# Mutating a helical minibinder against GD13993

A leucine sits in a loop of GD13993, a protein from the melanogaster subgroup of fruit flies, offering a hydrophobic foothold between helices rich in charged side chains. Our 87-residue minibinder lays two helices across this site.

Target sequence: MPTFEEIVEKAKNFKNLPSKEEFLEFYGYYKQATVGDCNIEEPEDEEKKARYNAWKSKAGLTAEDAKAYYIEVYKKYAPQYE

Starting binder: DEEEEEEELAEEAEEMERLLRQALSNLRSVYRRGKRELRELSSSGSASERKKAEDRFKWYYNFAVDFLKDVSAKYAEVKEKLKKAKQ

Modelled complex:
């Protein structure tokens, strides 16, 4: 069973860059897994706001659960990028 | 215990250095893959497809730069704390 760290590396090396929406699914779980609940103020910049919202929406997940969900997102998208 | 605190800061500095190398590698990967896609679309893509790919590349590039800046700032902070702990 690949580790979370191995899956993160695989996702970073997808053949093409995923769409913004696909990236944000990965990003939200990644931040929740590595940092925990969103602890910053809502940014003004629209690009940063999108990342903020993706992270904030995962509040409450444990690091273990967030890692598991990240791996599920990887499984969902990997076929079209490998 | 001062020796224990210094050791913990040293370990944190090593982890931050590893993350810095990761941030640089990520930026290079984003640049490589994004430029490859734009190059491919310049010969076979529609104007709309090229615009979308260009916007996506800029978005990823800005994120990768922001991540690099954040890790760099944290690394500098840990290195300063470690320097003071050794005085």
């Amino acid at each position: 069973m690949p580790t979370f760290e191995e899956i993160v590396e695989k996702a970073k090396n997808f053949k093409n860059l995923p769409s913004k929406e696909e990236f944000l699914e990965f990003y939200g779980y990644y931040k929740q897994a590595t940092v925990g609940d969103c602890n910053i103020e809502e940014p003004e910049d629209e690009e940063k706001k999108a990342r903020y919202n993706a992270w904030k929406s995962k509040a409450g997940l444990t690091a273990e659960d967030a890692k598991a969900y990240y791996i599920e997102v990887y499984k969902k998208y990997a076929p079209q990028y490998e | 215990d001062e020796e224990e605190e210094e050791e913990e800061l040293a370990e944190e500095a090593e982890e931050m250095e590893r993350l810095l190398r990761q941030a640089l590698s990520n930026l290079r990967s984003v640049y490589r893959r994004g430029k490859r896609e734009l190059r491919e679309l310049s010969s076979s893509g529609s104007a709309s497809e090229r615009k979308k790919a260009e916007d996506r590349f800029k978005w990823y590039y800005n994120f990768a730069v922001d991540f690099l800046k954040d890790v760099s700032a944290k690394y500098a902070e840990v290195k300063e704390k470690l320097k003071k702990a050794k005085q």

Every structure and effect here is a model's prediction, untested by experiment. Each mutant is built from, and compared with, the best design so far: the incumbent. Mutations are always in the binder.

## W59Y

Binder Trp59, on helix 2, packs against target Lys20, Phe23, Leu24 and Glu47, and hydrogen-bonds to that glutamate. Does tyrosine raise, lower or preserve predicted binding?

It lowers it. The mutant has no reliable docked position, so contacts cannot explain the loss.

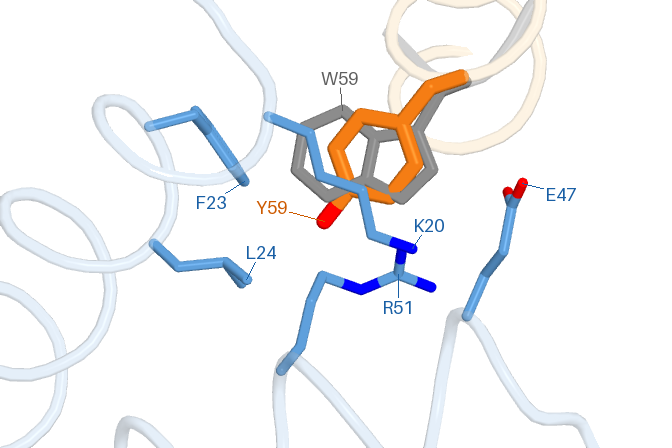
W59Y, with the old side chain gray, the new one orange, and target Lys20, Phe23, Leu24, Glu47 and Arg51 blue. Here and below, any dashes link polar atoms that lie close in one sampled model; some don't hold up in repeat predictions, and the text doesn't count them.

## Y60H

Binder Tyr60 rests on target Leu17, Pro18 and Phe23 and hydrogen-bonds to the proline's backbone. How does predicted affinity change with histidine?

It rises sharply, and Y60H is carried forward. Histidine keeps those contacts, while binder Arg36 and Glu37 reach target Asn16, and binder Arg56 shifts its packing from target Leu17 to Ser19. The smaller ring may let the loop settle better against both helices.

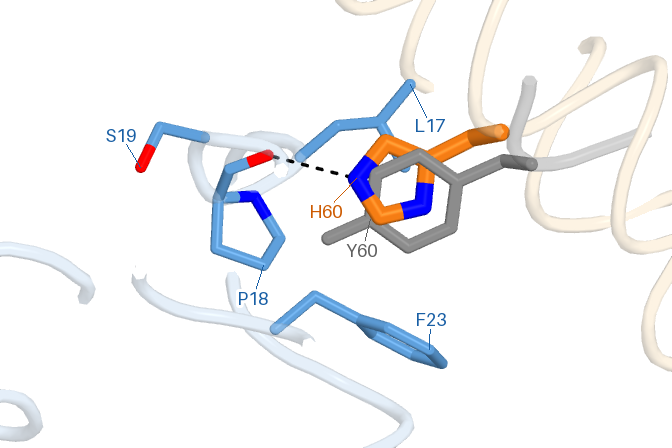
Y60H beside target Leu17, Pro18, Ser19 and Phe23.

## D66W

Binder Asp66, on helix 2, forms a salt bridge with target Arg51. What is the net effect of tryptophan here?

A large loss in predicted binding, with no trustworthy placement of the binder. Removing the charge pair, adding bulk, or both could be responsible.

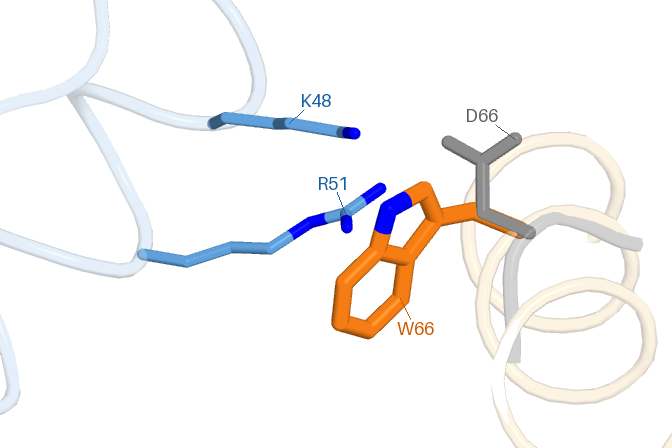
D66W laid onto the incumbent's pose, near target Lys48 and Arg51.

## R33Q

Binder Arg33, on helix 1, hydrogen-bonds to the backbone of target Lys12 and Phe14 and leans on Leu17. Does glutamine strengthen, weaken or preserve modelled binding?

It weakens it greatly, leaving the binding mode uncertain. Glutamine may be too short to reproduce arginine's bonds and too polar to compensate through packing.

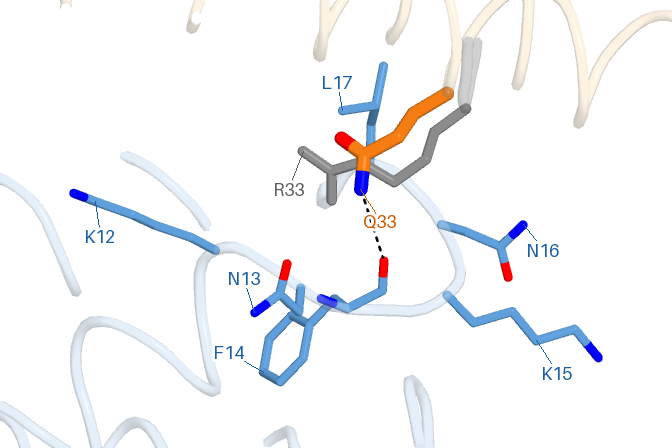
R33Q beside target Lys12 through Leu17.

## F57Y

Binder Phe57, on helix 2, only grazes target Leu17. What happens to predicted affinity with tyrosine?

It holds steady, and the incumbent stays. Tyrosine grazes the same leucine, its hydroxyl apparently finding nothing useful to do.

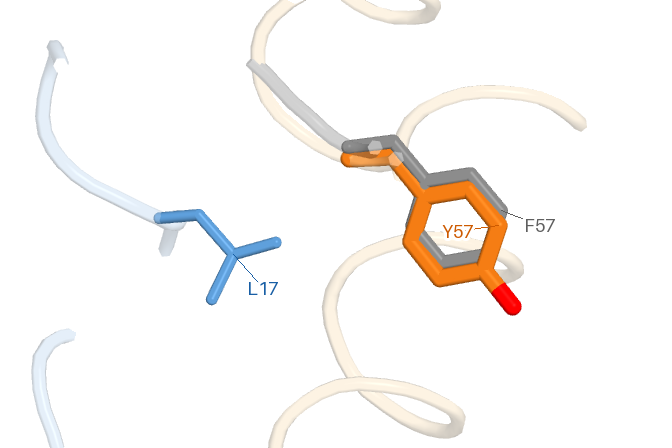
F57Y near target Leu17.

## F67E

Binder Phe67, on helix 2, makes no consistent contact with the target. What does glutamate do overall?

It brings a net gain in predicted binding, and F67E is kept. Glu67 has no steady partner at this stage either. Binder Asn62 replaces Trp59 in hydrogen-bonding to target Glu47, the tryptophan gains packing against target Ala50 and Arg51, and binder Glu37 and Arg56 lose loop contacts. The benefit may be indirect, or reflect attraction to a positively charged site.

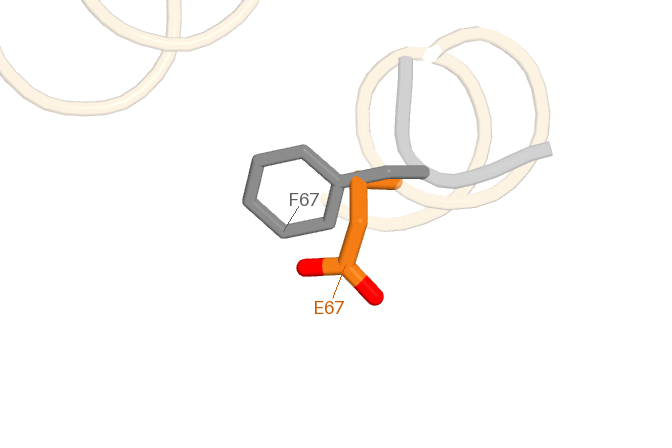
F67E, with no target residue close enough to draw.

## N26D and H60Q

Binder Asn26, on helix 1, brushes target Lys12, while binder His60 sits against target Leu17, Pro18 and Phe23. Do aspartate and glutamine, respectively, raise, lower or preserve predicted binding?

They lower it. Asp26 gains a salt bridge to target Lys12, and Gln60 keeps the backbone bond to target Pro18 but loses Phe23. Binder Trp59 and Asn62 also give up their recent gains. Losing the ring may outweigh the new charge pair, though neither mutation is tested alone.

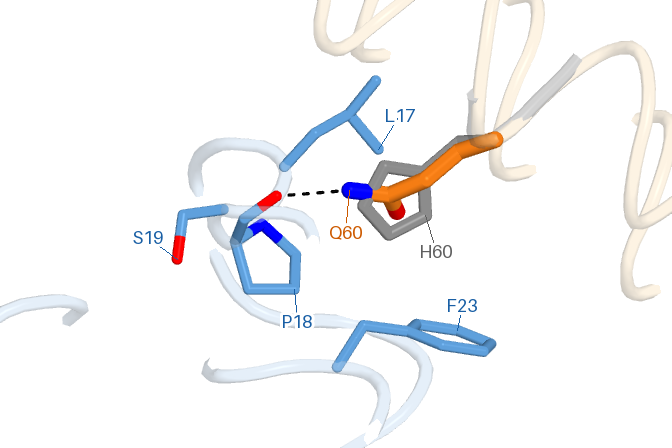
H60Q beside target Leu17, Pro18, Ser19 and Phe23.

## R33I

Binder Arg33 still bonds to the backbone of target Lys12 and Phe14 and touches Leu17. How does computed affinity respond to isoleucine?

It falls. Isoleucine packs against target Asn16 and Leu17, but its side chain cannot hydrogen-bond. Helix 1 gains contacts elsewhere while binder Arg56 and Trp59 lose some, suggesting that the adjustment comes at the expense of helix 2.

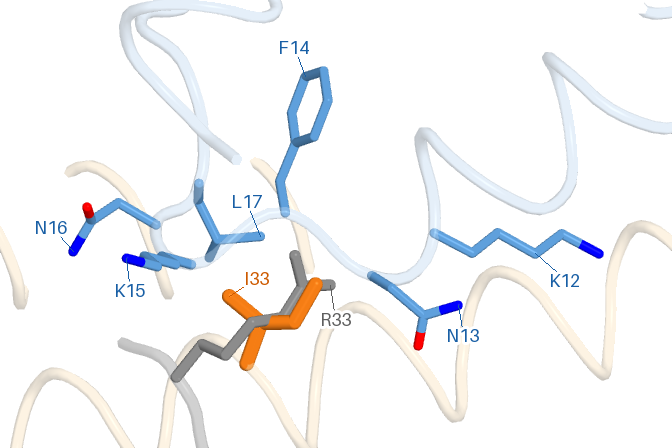
R33I beside target Lys12 through Leu17.

## R56L and F63A

On helix 2, binder Arg56 touches target Ser19, and binder Phe63 lies against target Phe23, Tyr27 and Arg51. What is the net effect of leucine and alanine in their respective places?

A gain in predicted binding, and both are kept. Leu56 spans target Leu17, Pro18 and Ser19, while Ala63 retains target Phe23 and Arg51. On helix 1, binder Leu19 now reaches target Thr34, and binder Gln22 meets target Val8 and Tyr30. Leucine plausibly suits the hydrophobic loop, and alanine may allow a closer approach, but their contributions cannot be separated.

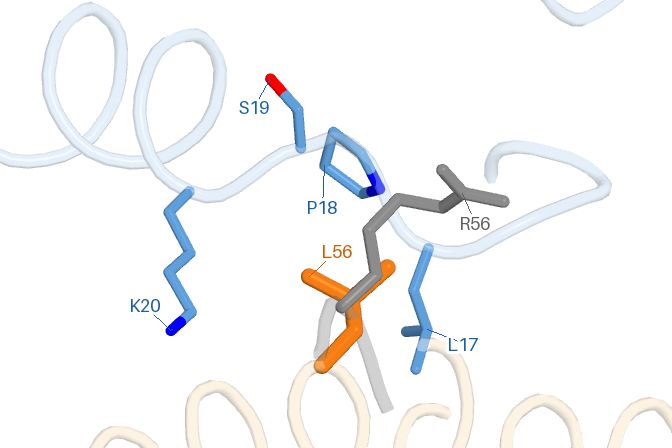
R56L beside target Leu17, Pro18, Ser19 and Lys20.

## N26T

Binder Asn26 now rests against target Lys12. Does threonine raise, lower or preserve expected binding?

It preserves it, and the incumbent stays. Threonine only skims the lysine, but binder Ser25 and Arg33 pick up contacts with it, perhaps compensating.

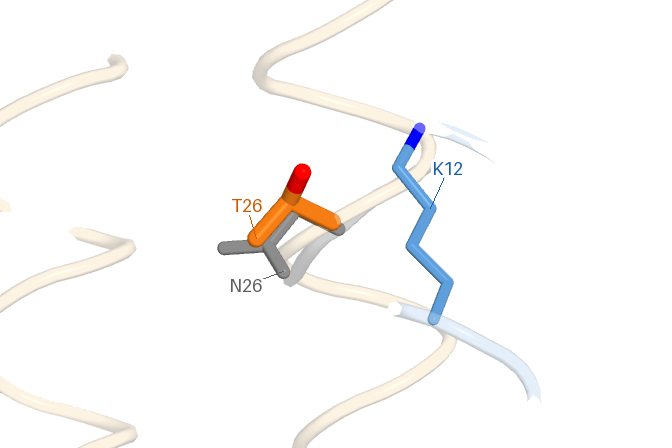
N26T near target Lys12.

## R33I on the updated incumbent

Binder Arg33 retains its backbone bonds to target Lys12 and Phe14 and packs against Asn13 and Leu17. How does isoleucine change predicted affinity in this background?

Affinity holds steady in the model, and arginine stays. Ile33 again contacts target Asn16 and Leu17, but this time helix 2 loses nothing. The remodelled interface may better absorb the missing bonds.

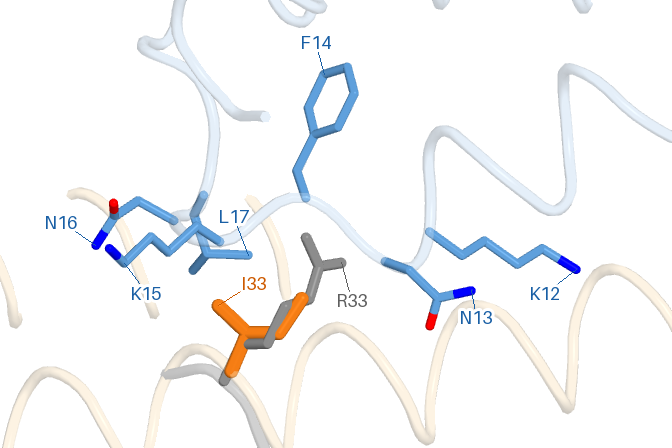
R33I alongside target Lys12 through Leu17.

## E37Q and W59Y

Binder Glu37, on helix 1, grazes target Asn16, while binder Trp59 covers target Lys20, Phe23, Leu24, Glu47 and Ala50. What do glutamine and tyrosine do together?

They have no net effect on predicted binding and are not adopted. Gln37 remains peripheral, and Tyr59 lets go of target Leu24 and Ala50. W59Y hurt the starting design, so either the intervening changes or E37Q may cushion it.

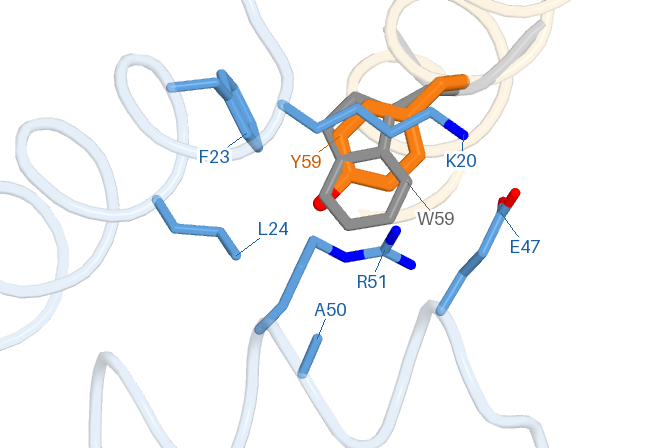
W59Y among target Lys20, Phe23, Leu24, Glu47, Ala50 and Arg51.

## F57Y on the updated incumbent

Binder Phe57 still makes only glancing contact with target Leu17. Does tyrosine improve, reduce or preserve modelled binding here?

It preserves it, so phenylalanine stays. Contacts are unchanged, as fits a position at the rim of the interface.

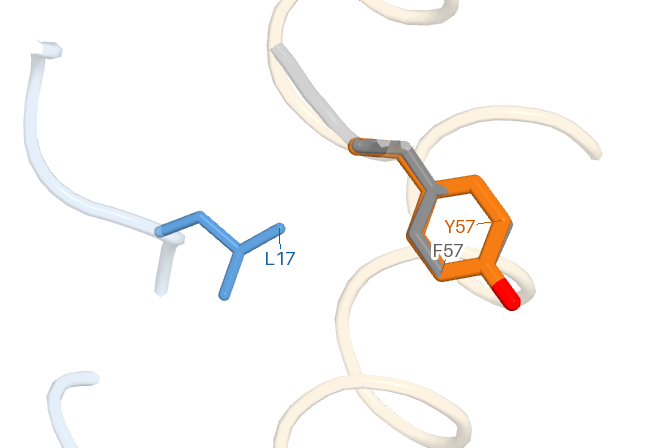
F57Y beside target Leu17.

## W59F

Binder Trp59 lies across target Lys20, Phe23, Leu24, Glu47 and Ala50. How does predicted affinity move with phenylalanine?

It stays level, and tryptophan remains. Phe59 keeps all but target Ala50, though binder Asn62 loses its bond to target Glu47. A smaller aromatic ring seems sufficient in this background.

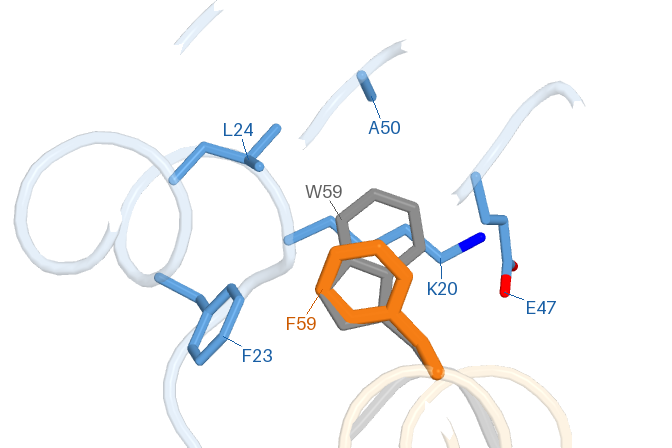
W59F among target Lys20, Phe23, Leu24, Glu47 and Ala50.

## Y75L and K86R

Binder Tyr75 and Lys86, farther along helix 2, have no lasting target contacts. What is the net effect of leucine and arginine there?

Essentially none on predicted binding, and neither is kept. Both new side chains also stay off the target, which probably explains it.

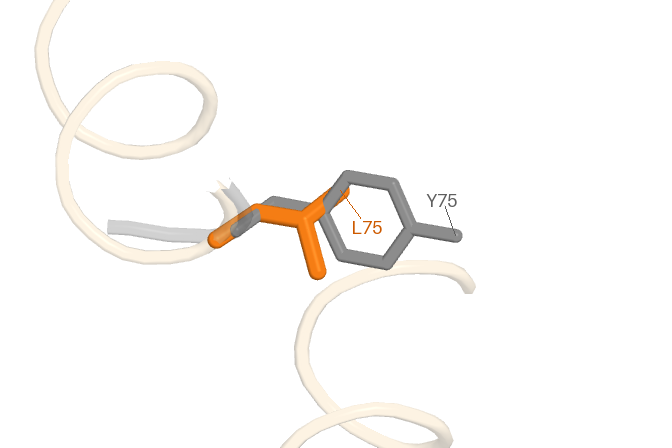
Y75L, with no target residue near enough to show.

## N62H

Binder Asn62, on helix 2, hydrogen-bonds to target Glu47. Does histidine raise, lower or preserve computed binding?

It preserves it, leaving the incumbent in place. Histidine makes the same bond, so either donor appears to serve.

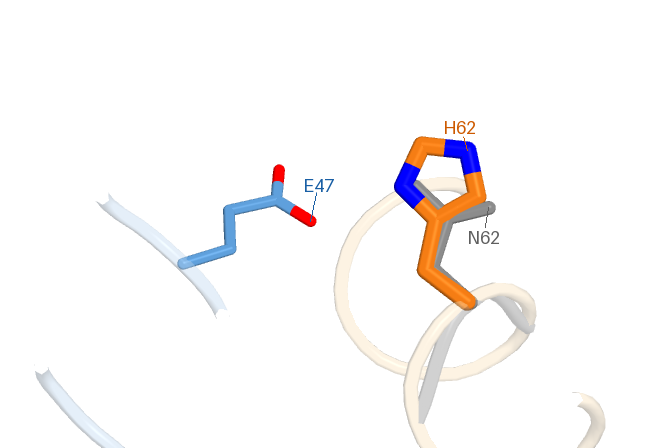
N62H beside target Glu47.

## A63Q

Binder Ala63 nestles against target Phe23 and Arg51. What happens to predicted affinity with glutamine?

It falls, despite new hydrogen bonds to target Glu47 and Arg51. Binder Leu56 loses target Pro18, and binder Trp59 loses target Ala50. The longer side chain may disturb nearby packing, and its bonds may not repay the cost of shedding water.

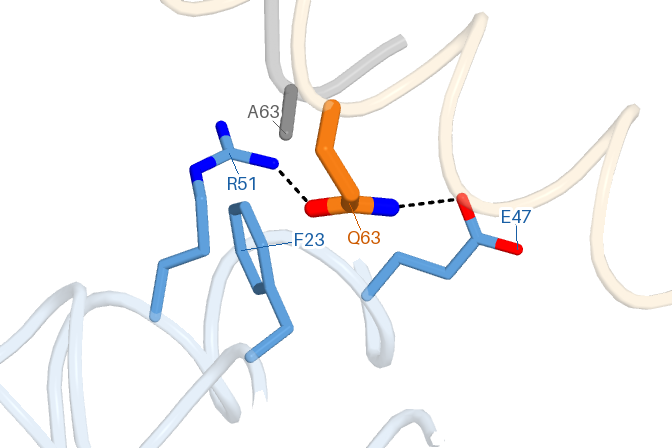
A63Q beside target Phe23, Glu47 and Arg51.

## What this target wants

The best design carries R56L, Y60H, F63A and F67E. It is predicted to bind far better than the start, with a confidently modelled interface.

Final binder: DEEEEEEELAEEAEEMERLLRQALSNLRSVYRRGKRELRELSSSGSASERKKAEDLFKWHYNAAVDELKDVSAKYAEVKEKLKKAKQ

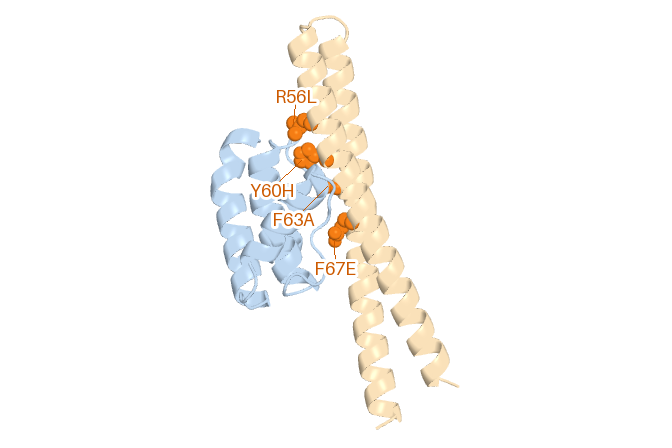
The final complex, with the target pale blue, the binder pale orange, and side chains that differ from the start as orange spheres.

The predictions favor close packing of helix 2 against target Leu17, Pro18 and Phe23. Histidine at binder position 60 is the clearest single gain, combining a compact ring with a backbone hydrogen bond. Leucine at 56 and alanine at 63 are favored as a pair. Tryptophan suits 59, with smaller aromatics tolerated in the improved design.

Polar contacts surround this core. Binder Arg33 holds the target's backbone at the loop entrance, and a donor at binder position 62 meets target Glu47. In the final model, binder Asp55, Asp66 and Glu67 pair with target Lys20, Arg51 and Lys31, respectively, and binder Arg18 pairs with target Glu5.

The predictions argue against tryptophan at binder position 66, glutamine at 33 or 63, and N26D combined with H60Q. Isoleucine at 33 and tyrosine at 59 are neutral at best, depending on the surrounding sequence, and the peripheral mutations at 57, 75 and 86 offer no expected gain.